Researcher: The target is the ElaA protein from Brevibacterium, and the binder is a 72-residue minibinder.

Target sequence: MSEDSQLVVKTFDELTLAELYGIMQLRSQVFVVEQSCIFLDQDGVDTLPQTLHAFFPGDVRTMQDSHGAEVGRSLAPNAYARMLPPDFPDGPAFEPGARSIGRVVTNPEVRGGGWGRRLISELVAGHSHGLLTLNAQSHLESFYAGFGFSPNGPRFFEDGIEHTPMSRPAIA

Starting binder: SSEEAEENRAALKGLLKMIYSMMDFLEKYLENNDDLSESQREEVEYRIEILEDLEALLRARAKKYDEDDDDQ

Predicted structure:
């Protein structure tokens, strides 16, 4: 288990192509395949200079088919989130001065290992001096409340999924 | 290192395949959905442009790798 992994936080230009591919493998698996949200994944903000890509590197895994034959390698991280530039508008949760957190995903291969909770905990701890926002899927509202987020507006629907806009105040 | 370069070239191929697959899906979505509103159609076209721009950026980064190798 990669419990000793350190959270990696990089801009697009700092990512290696291998890291970017692993991130995109994971986002595509969860958002495109599992949630059918093709339009949401590639929105043009991944490459902005201040966009941050936060992830726990995963073990490189040899993938096997049902007959045990090696079919490739997975580079997907254990968990990933994106932080948008300060003051970048991101839906109903937006507040002036905030950075928005989104694209929060955990790797299905390690689901249940606490990676999502650790990701948000460490990301919030590293950015506690600033106002943070997110547009949570409403069934995850209690999860984010555990990190100091609270609703900052009415719920809304996007792509058929209910969301709760939330913010976490800066800690001086 | 030479191992990192080979891994990055393989990753580029995987990324481009993913980009082309998404572009193909979106182009077919436009073709197969005649009753999209004008704004819905413009949004899909904008997403295709985003993918085209990402493709160009990744190819330029890969070309830099090849140029750096040739200068060694």
């Amino acid at each position: 288990m990669s419990e000793d992994s350190q959270l990696v936080v990089k801009t697009f230009d700092e990512l290696t192509l291998a890291e970017l591919y692993g991130i995109m493998q994971l986002r595509s698996q969860v958002f495109v395949v599992e949630q059918s949200c093709i339009f949401l994944d590639q929105d043009g903000v991944d490459t902005l200079p201040q966009t941050l890509h936060a992830f726990f590197p995963g073990d490189v895994r040899t993938m096997q088919d049902s007959h045990g034959a090696e079919v490739g390698r997975s580079l997907a991280p254990n968990a990933y989130a994106r932080m948008l530039p300060p003051d970048f508008p991101d839906g109903p949760a937006f507040e002036p001065g905030a950075r928005s957190i989104g694209r929060v995903v955990t790797n299905p291969e390690v689901r249940g290992g606490g990676w999502g909770r650790r990701l948000i905990s460490e990301l919030v701890a590293g950015h506690s001096h600033g106002l943070l926002t997110l547009n949570a899927q409403s069934h995850l509202e209690s999860f984010y409340a555990g990190f100091g987020f609270s609703p900052n507006g009415p719920r809304f629907f996007e792509d058929g999924i209910e969301h709760t806009p939330m913010s976490r105040p800066a800690i001086a | 290192s030479s191992e990192e370069a080979e891994e990055n070239r393989a990753a580029l191929k995987g990324l481009l395949k993913m980009i082309y697959s998404m572009m193909d899906f979106l182009e077919k979505y436009l073709e197969n959905n005649d009753d999209l509103s004008e704004s819905q159609r413009e949004e899909v076209e904008y997403r295709i442009e985003i993918l085209e721009d990402l493709e160009a950026l990744l190819r330029a980064r890969a070309k830099k790798y090849d140029e750096d190798d040739d200068d060694q």

What site does it occupy?

Modeller: Its two helices lie across a largely helical surface, running from a hydrophobic patch around target F12, L17, Y21 and M24 to target F39 and the more polar Q42, D43 and G44. All structures and outcomes here are computed, not measured. Each step is compared with the template, meaning the best design so far.

Researcher: Does N8W+M18W make this a better or a worse binder?

Modeller: A far worse one, by prediction. In the template, binder N8 rests on target L17, and binder M18 on target Y21, M24 and Q25. With two tryptophans, the binder cannot be placed reliably. Their bulk may be the problem, though either could be responsible.

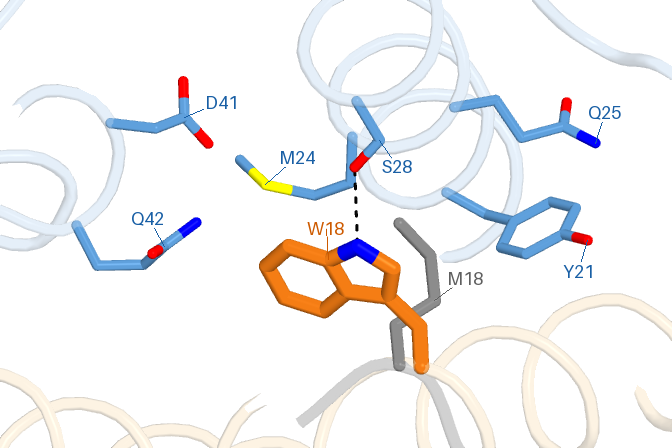
M18W, with the old side chain gray, the new one orange, and target residues including Y21, M24 and Q25 blue. The close-ups each come from a single predicted structure, whose polar contacts are dashed; some don't hold up in repeat predictions, and the text doesn't count them.

Researcher: Does N8Y+M18Q strengthen its hold on the target?

Modeller: No, predicted binding gets much weaker, again without a dependable bound arrangement. Tyrosine may crowd target L17, while glutamine, though close to methionine in size, may be too polar for target Y21 and M24.

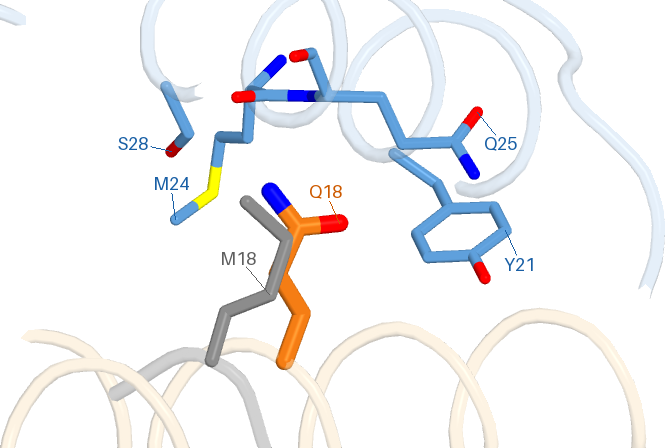
M18Q beside target Y21, M24, Q25 and S28.

Researcher: What's R61D+Y65R likely to do to binding?

Modeller: It is expected to diminish it sharply. Binder R61 lies against target F12 and L17, forms a salt bridge with D13 and hydrogen-bonds to the target's L15 backbone. Aspartate only grazes L17, and its charge probably repels D13. Arginine at binder position 65 also gives up the tyrosine's packing against target L17.

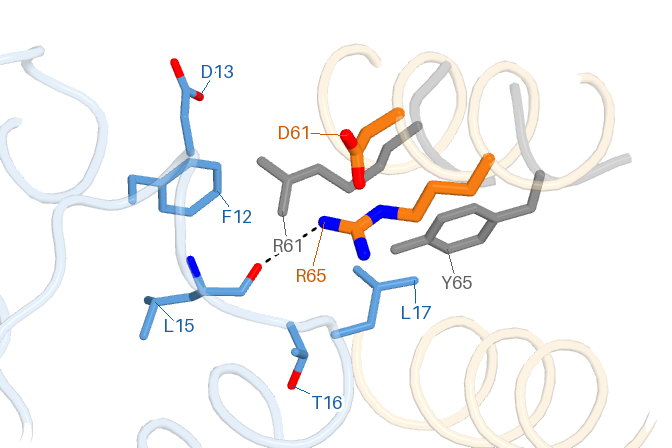
R61D+Y65R with target F12, D13, L15, T16 and L17.

Researcher: Is the binder better or worse with L15I+L57A?

Modeller: Worse, as modelled. Binder I15 keeps the leucine's contacts with target L20, Y21 and M24 and adds L17, but binder A57 no longer reaches target T47. The cost could come from that gap or from isoleucine's branching near the backbone, which suits helices less well.

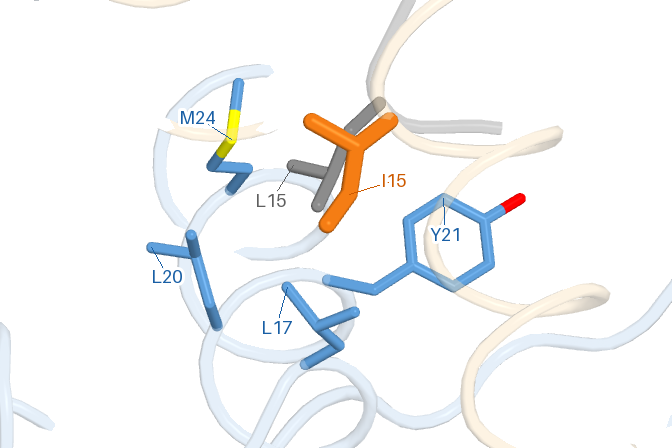
L15I among target L17, L20, Y21 and M24.

Researcher: Does I50S+L54I strengthen binding?

Modeller: No, computed binding is far weaker. Binder I50 covers target D43 and G44, whereas serine just brushes G44. Binder L54 meets target F12, whereas isoleucine only skims target Q42 and T47. Both replacements seem to thin the second helix's packing.

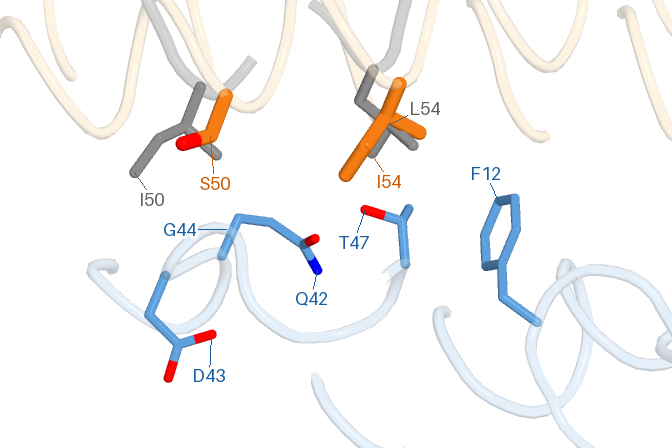
I50S+L54I near target F12, Q42, D43, G44 and T47.

Researcher: What should I expect from L12I+L15K?

Modeller: A large predicted loss, with no convincing placement of the binder. Binder L12 hardly meets target L17, but binder L15 nestles among target L20, Y21 and M24. Burying a charge there is the likelier cause, although the pair doesn't isolate it.

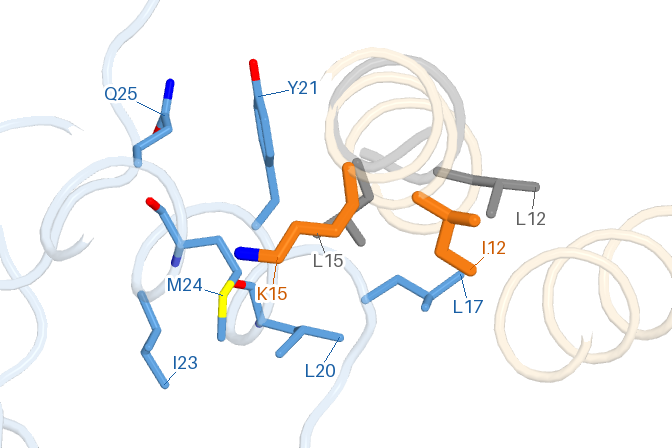
L12I+L15K laid onto the template's pose, with target L17, L20, Y21 and M24.

Researcher: Does E7L+R61K give a better or a worse binder?

Modeller: A better one, by prediction, and it becomes the template. Binder L7 keeps the glutamate's contact with target A18 and adds target L75, plausibly a good nonpolar match. Binder K61 gives up the salt bridge but hydrogen-bonds to the backbone of target F12 and D13 as well as L15, still lying against F12 and L17. Elsewhere, binder L58 gains target F12, and binder F25 shifts from target I38 to F39 as binder Y29 and V44 leave it. Neither replacement can claim the gain alone.

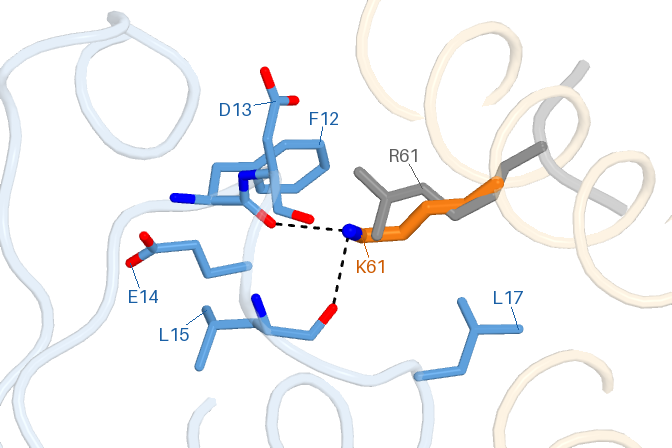
R61K beside target F12, D13, L15 and L17.

Researcher: Does N8D+K61W tighten the hold?

Modeller: No, modelled binding gets weaker. Binder D8 preserves the asparagine's contact with target L17 and its hydrogen bond to the A18 backbone. Binder W61 lies against target F12, L15 and L17 but loses the lysine's backbone bonds, suggesting that packing cannot substitute for them.

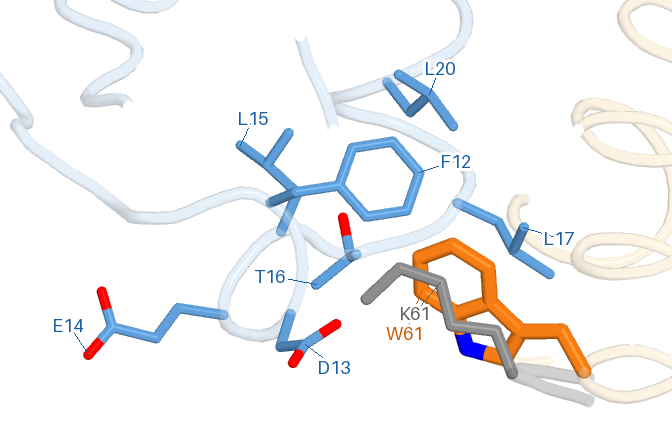
K61W with target F12, D13, L15 and L17.

Researcher: What's L7I+N8Y likely to do?

Modeller: Diminish binding greatly, the prediction says. Binder I7 retains target L75 but loses A18, and binder Y8 stays on target L17 without the hydrogen bond to A18. Together they appear to loosen this end of the first helix.

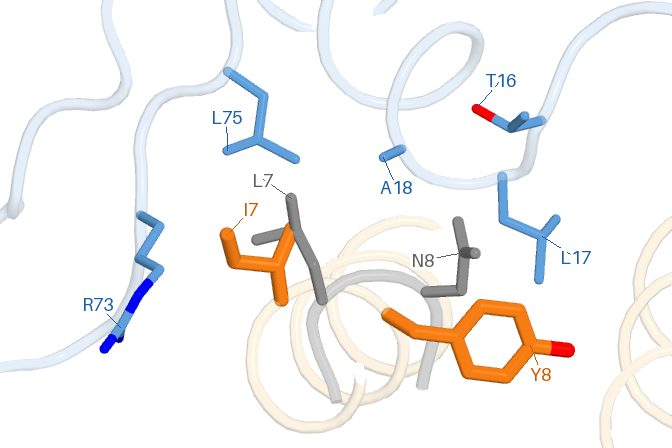
L7I+N8Y near target L17, A18 and L75.

Researcher: Would F25Y+K61V make a better or a worse binder?

Modeller: A far worse one is predicted, with no trustworthy complex to inspect. In the template, binder F25 sits on target F39, and binder K61 bonds to the target backbone. Valine's side chain cannot donate those bonds, which is one possible explanation.

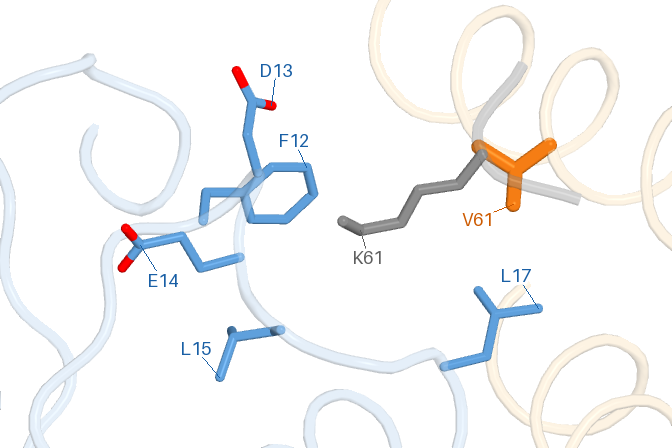
K61V beside target F12, D13, L15 and L17.

Researcher: Does A11L+R47V strengthen the interaction?

Modeller: No, it is computed to be much weaker. Binder L11 touches target L17, A18 and Y21 as alanine does, but binder L7 loses its contacts and N8 its hydrogen bond, perhaps because leucine pushes the helix outward. Binder V47 also forfeits the arginine's bond to the target's Q42 backbone.

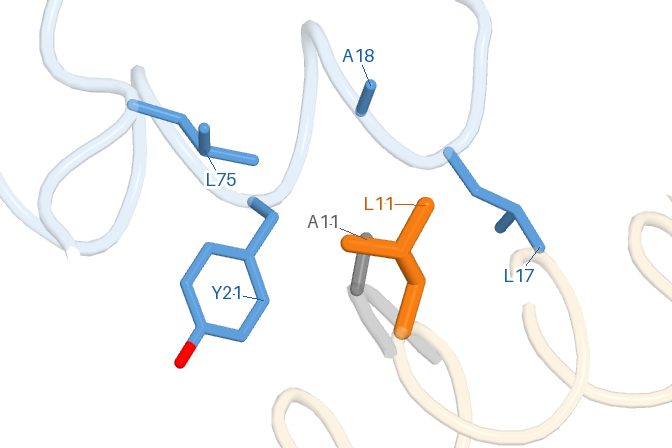
A11L among target L17, A18, Y21 and L75.

Researcher: What's the likely effect of M18L+R47T?

Modeller: A steep fall in predicted binding. Binder M18 spans target Y21 and M24, while leucine reaches only M24. Threonine at binder position 47 scarcely meets target F39 and Q42 and lacks the arginine's backbone bond. Both positions may need longer side chains.

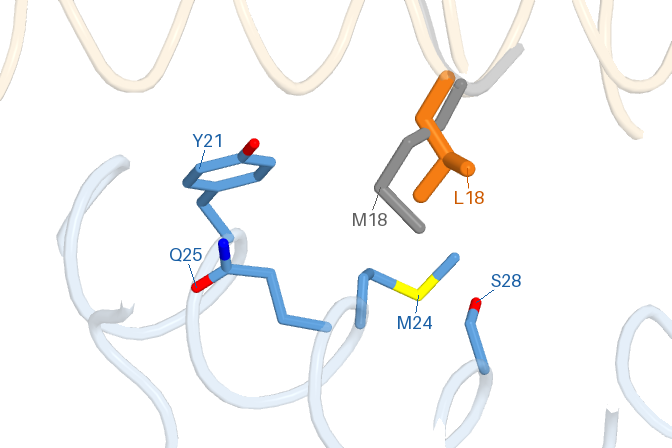
M18L with target Y21, M24, Q25 and S28.

Researcher: Is I50R+K61V better or worse than the template?

Modeller: Far worse, as modelled. Binder R50 keeps target G44 but loses D43, with no salt bridge despite their opposite charges. Binder V61 retains only target L17, losing F12 and the backbone bonds. That again suggests position 61 needs a long, positively charged donor.

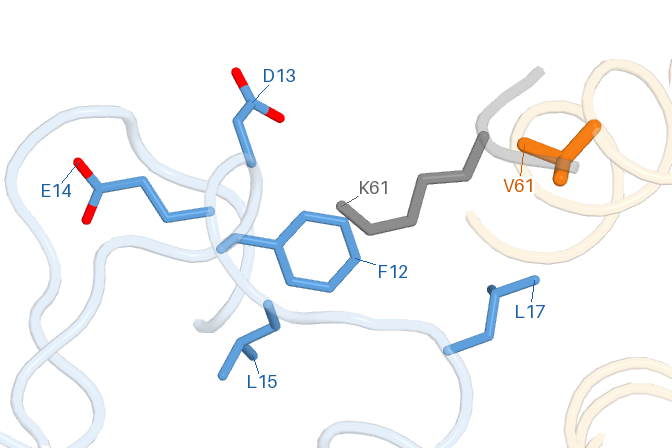
K61V near target F12, D13, E14, L15 and L17.

Researcher: Does S21G+F25Y strengthen binding?

Modeller: No, predicted binding stays roughly where it was, and the template is unchanged. Neither serine nor glycine at binder position 21 has a lasting target contact. Binder Y25 keeps target F39 and adds I38. Tyrosine seems tolerated, which points toward K61V as the trouble in their earlier pairing.

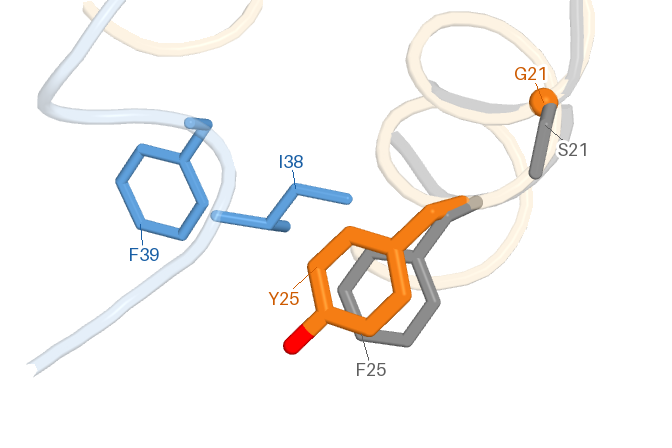
S21G+F25Y with target I38 and F39.

Researcher: What's A11G+A62H likely to do to binding?

Modeller: Likely nothing, by prediction, so neither is kept. Binder G11 loses most of the alanine's contact with target L17, A18 and Y21, and binder L7 disengages. Binder H62, however, settles against target L17, which alanine only grazes. The effects may cancel.

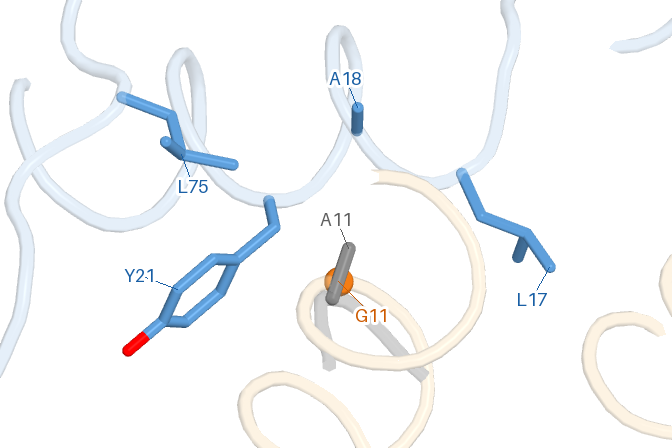
A11G beside target L17, A18, Y21 and L75.

Researcher: Does Y65Q+D70E make the binder better or worse?

Modeller: Neither; it stays comparable in the predictions, and the template stands. Binder Q65 loses the tyrosine's packing and backbone hydrogen bond with target L17, so those appear dispensable. Binder position 70 makes no persistent contact with the target as either acid.

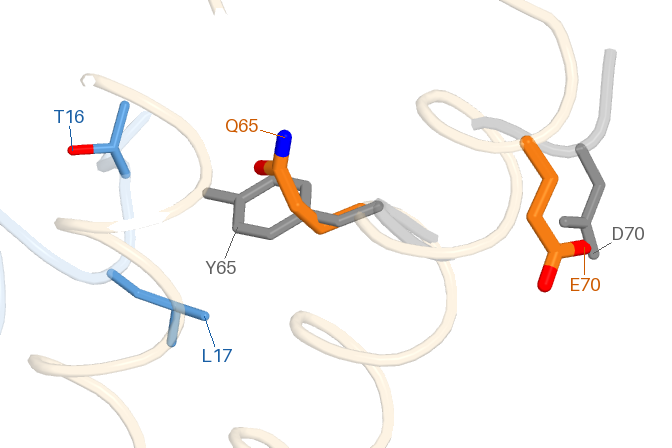
Y65Q+D70E with target T16 and L17.

Researcher: Does R47K+A62M give a firmer hold?

Modeller: No, computed binding gets weaker. Binder K47 leans on target L40 instead of bonding to the Q42 backbone, and binder L51 also moves from Q42 to L40. Binder M62 gains packing against target L17. Positive charge alone seems insufficient at binder position 47, where arginine's reach and geometry may matter.

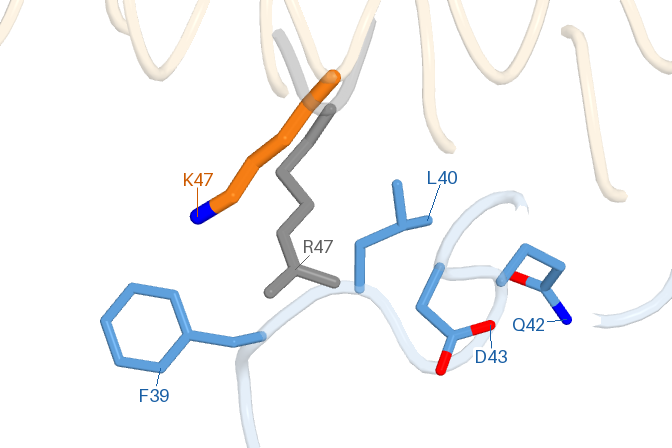
R47K near target F39, L40, Q42 and D43.

Researcher: What's L26A+Y65T likely to do?

Modeller: It is expected to enhance binding, and it becomes the template. Binder A26 still meets target F39 as leucine does, while binder T65 gives up the tyrosine's contacts with target L17. The gains lie elsewhere: binder E6 forms a salt bridge with target R73, and binder F25 adds target Q35 and S36. Smaller side chains may let the binder settle differently, but the local contacts don't explain the result.

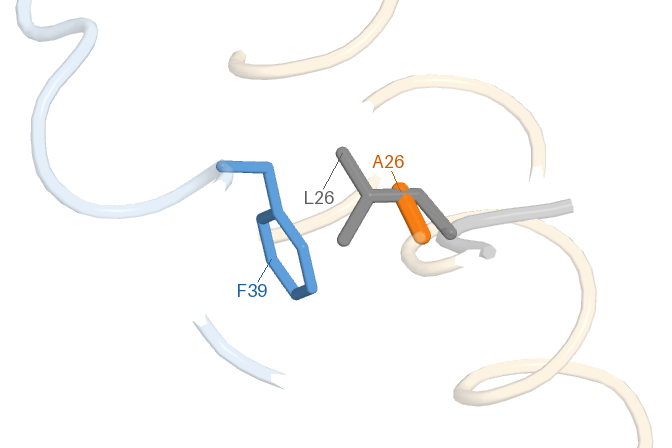
L26A beside target F39.

Researcher: Which design is best overall?

Modeller: The one carrying E7L+L26A+R61K+Y65T. It is predicted to bind far better than the start, with a confidently modelled interface.

Final binder: SSEEAELNRAALKGLLKMIYSMMDFAEKYLENNDDLSESQREEVEYRIEILEDLEALLRAKAKKTDEDDDDQ

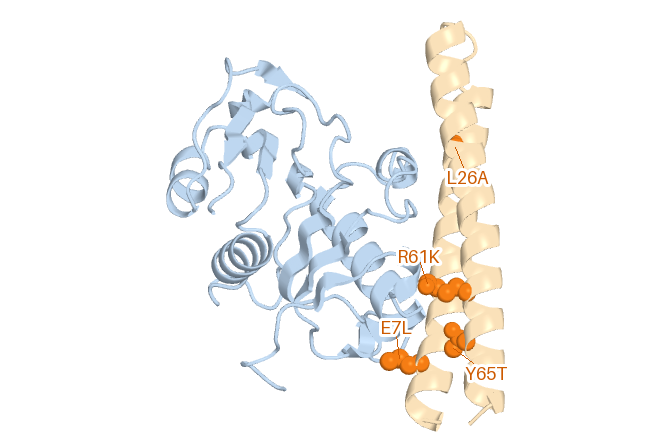
The final complex, with the target pale blue, the binder pale orange and the side chains that differ from the start as orange spheres.

Researcher: What does this target want from a binder?

Modeller: The predictions favor a nonpolar core edged by hydrogen bonds to the target's backbone, though replacements come in pairs, so individual preferences are inferences. On the first helix, that means a small binder A11 and hydrophobic L15 and M18 against the target stretch from L17 to M24, with binder L7 reaching target L75. Target F39 takes an aromatic ring at binder position 25, and alanine suffices at 26. On the second helix, binder I50, L54, L57 and L58 cover the surface from target D43 and G44 to F12.

The favored polar anchors are binder N8 to the backbone of target A18, binder R47 to that of target Q42, and binder K61 to that of target F12, D13 and L15. Binder position 65 needs no target contact. Along the binder, the predictions argue against large rings at 8, extra bulk at 11, charge at 15, exchanging methionine at 18 or arginine at 47, polar residues at 50, and acidic or hydrophobic residues at 61.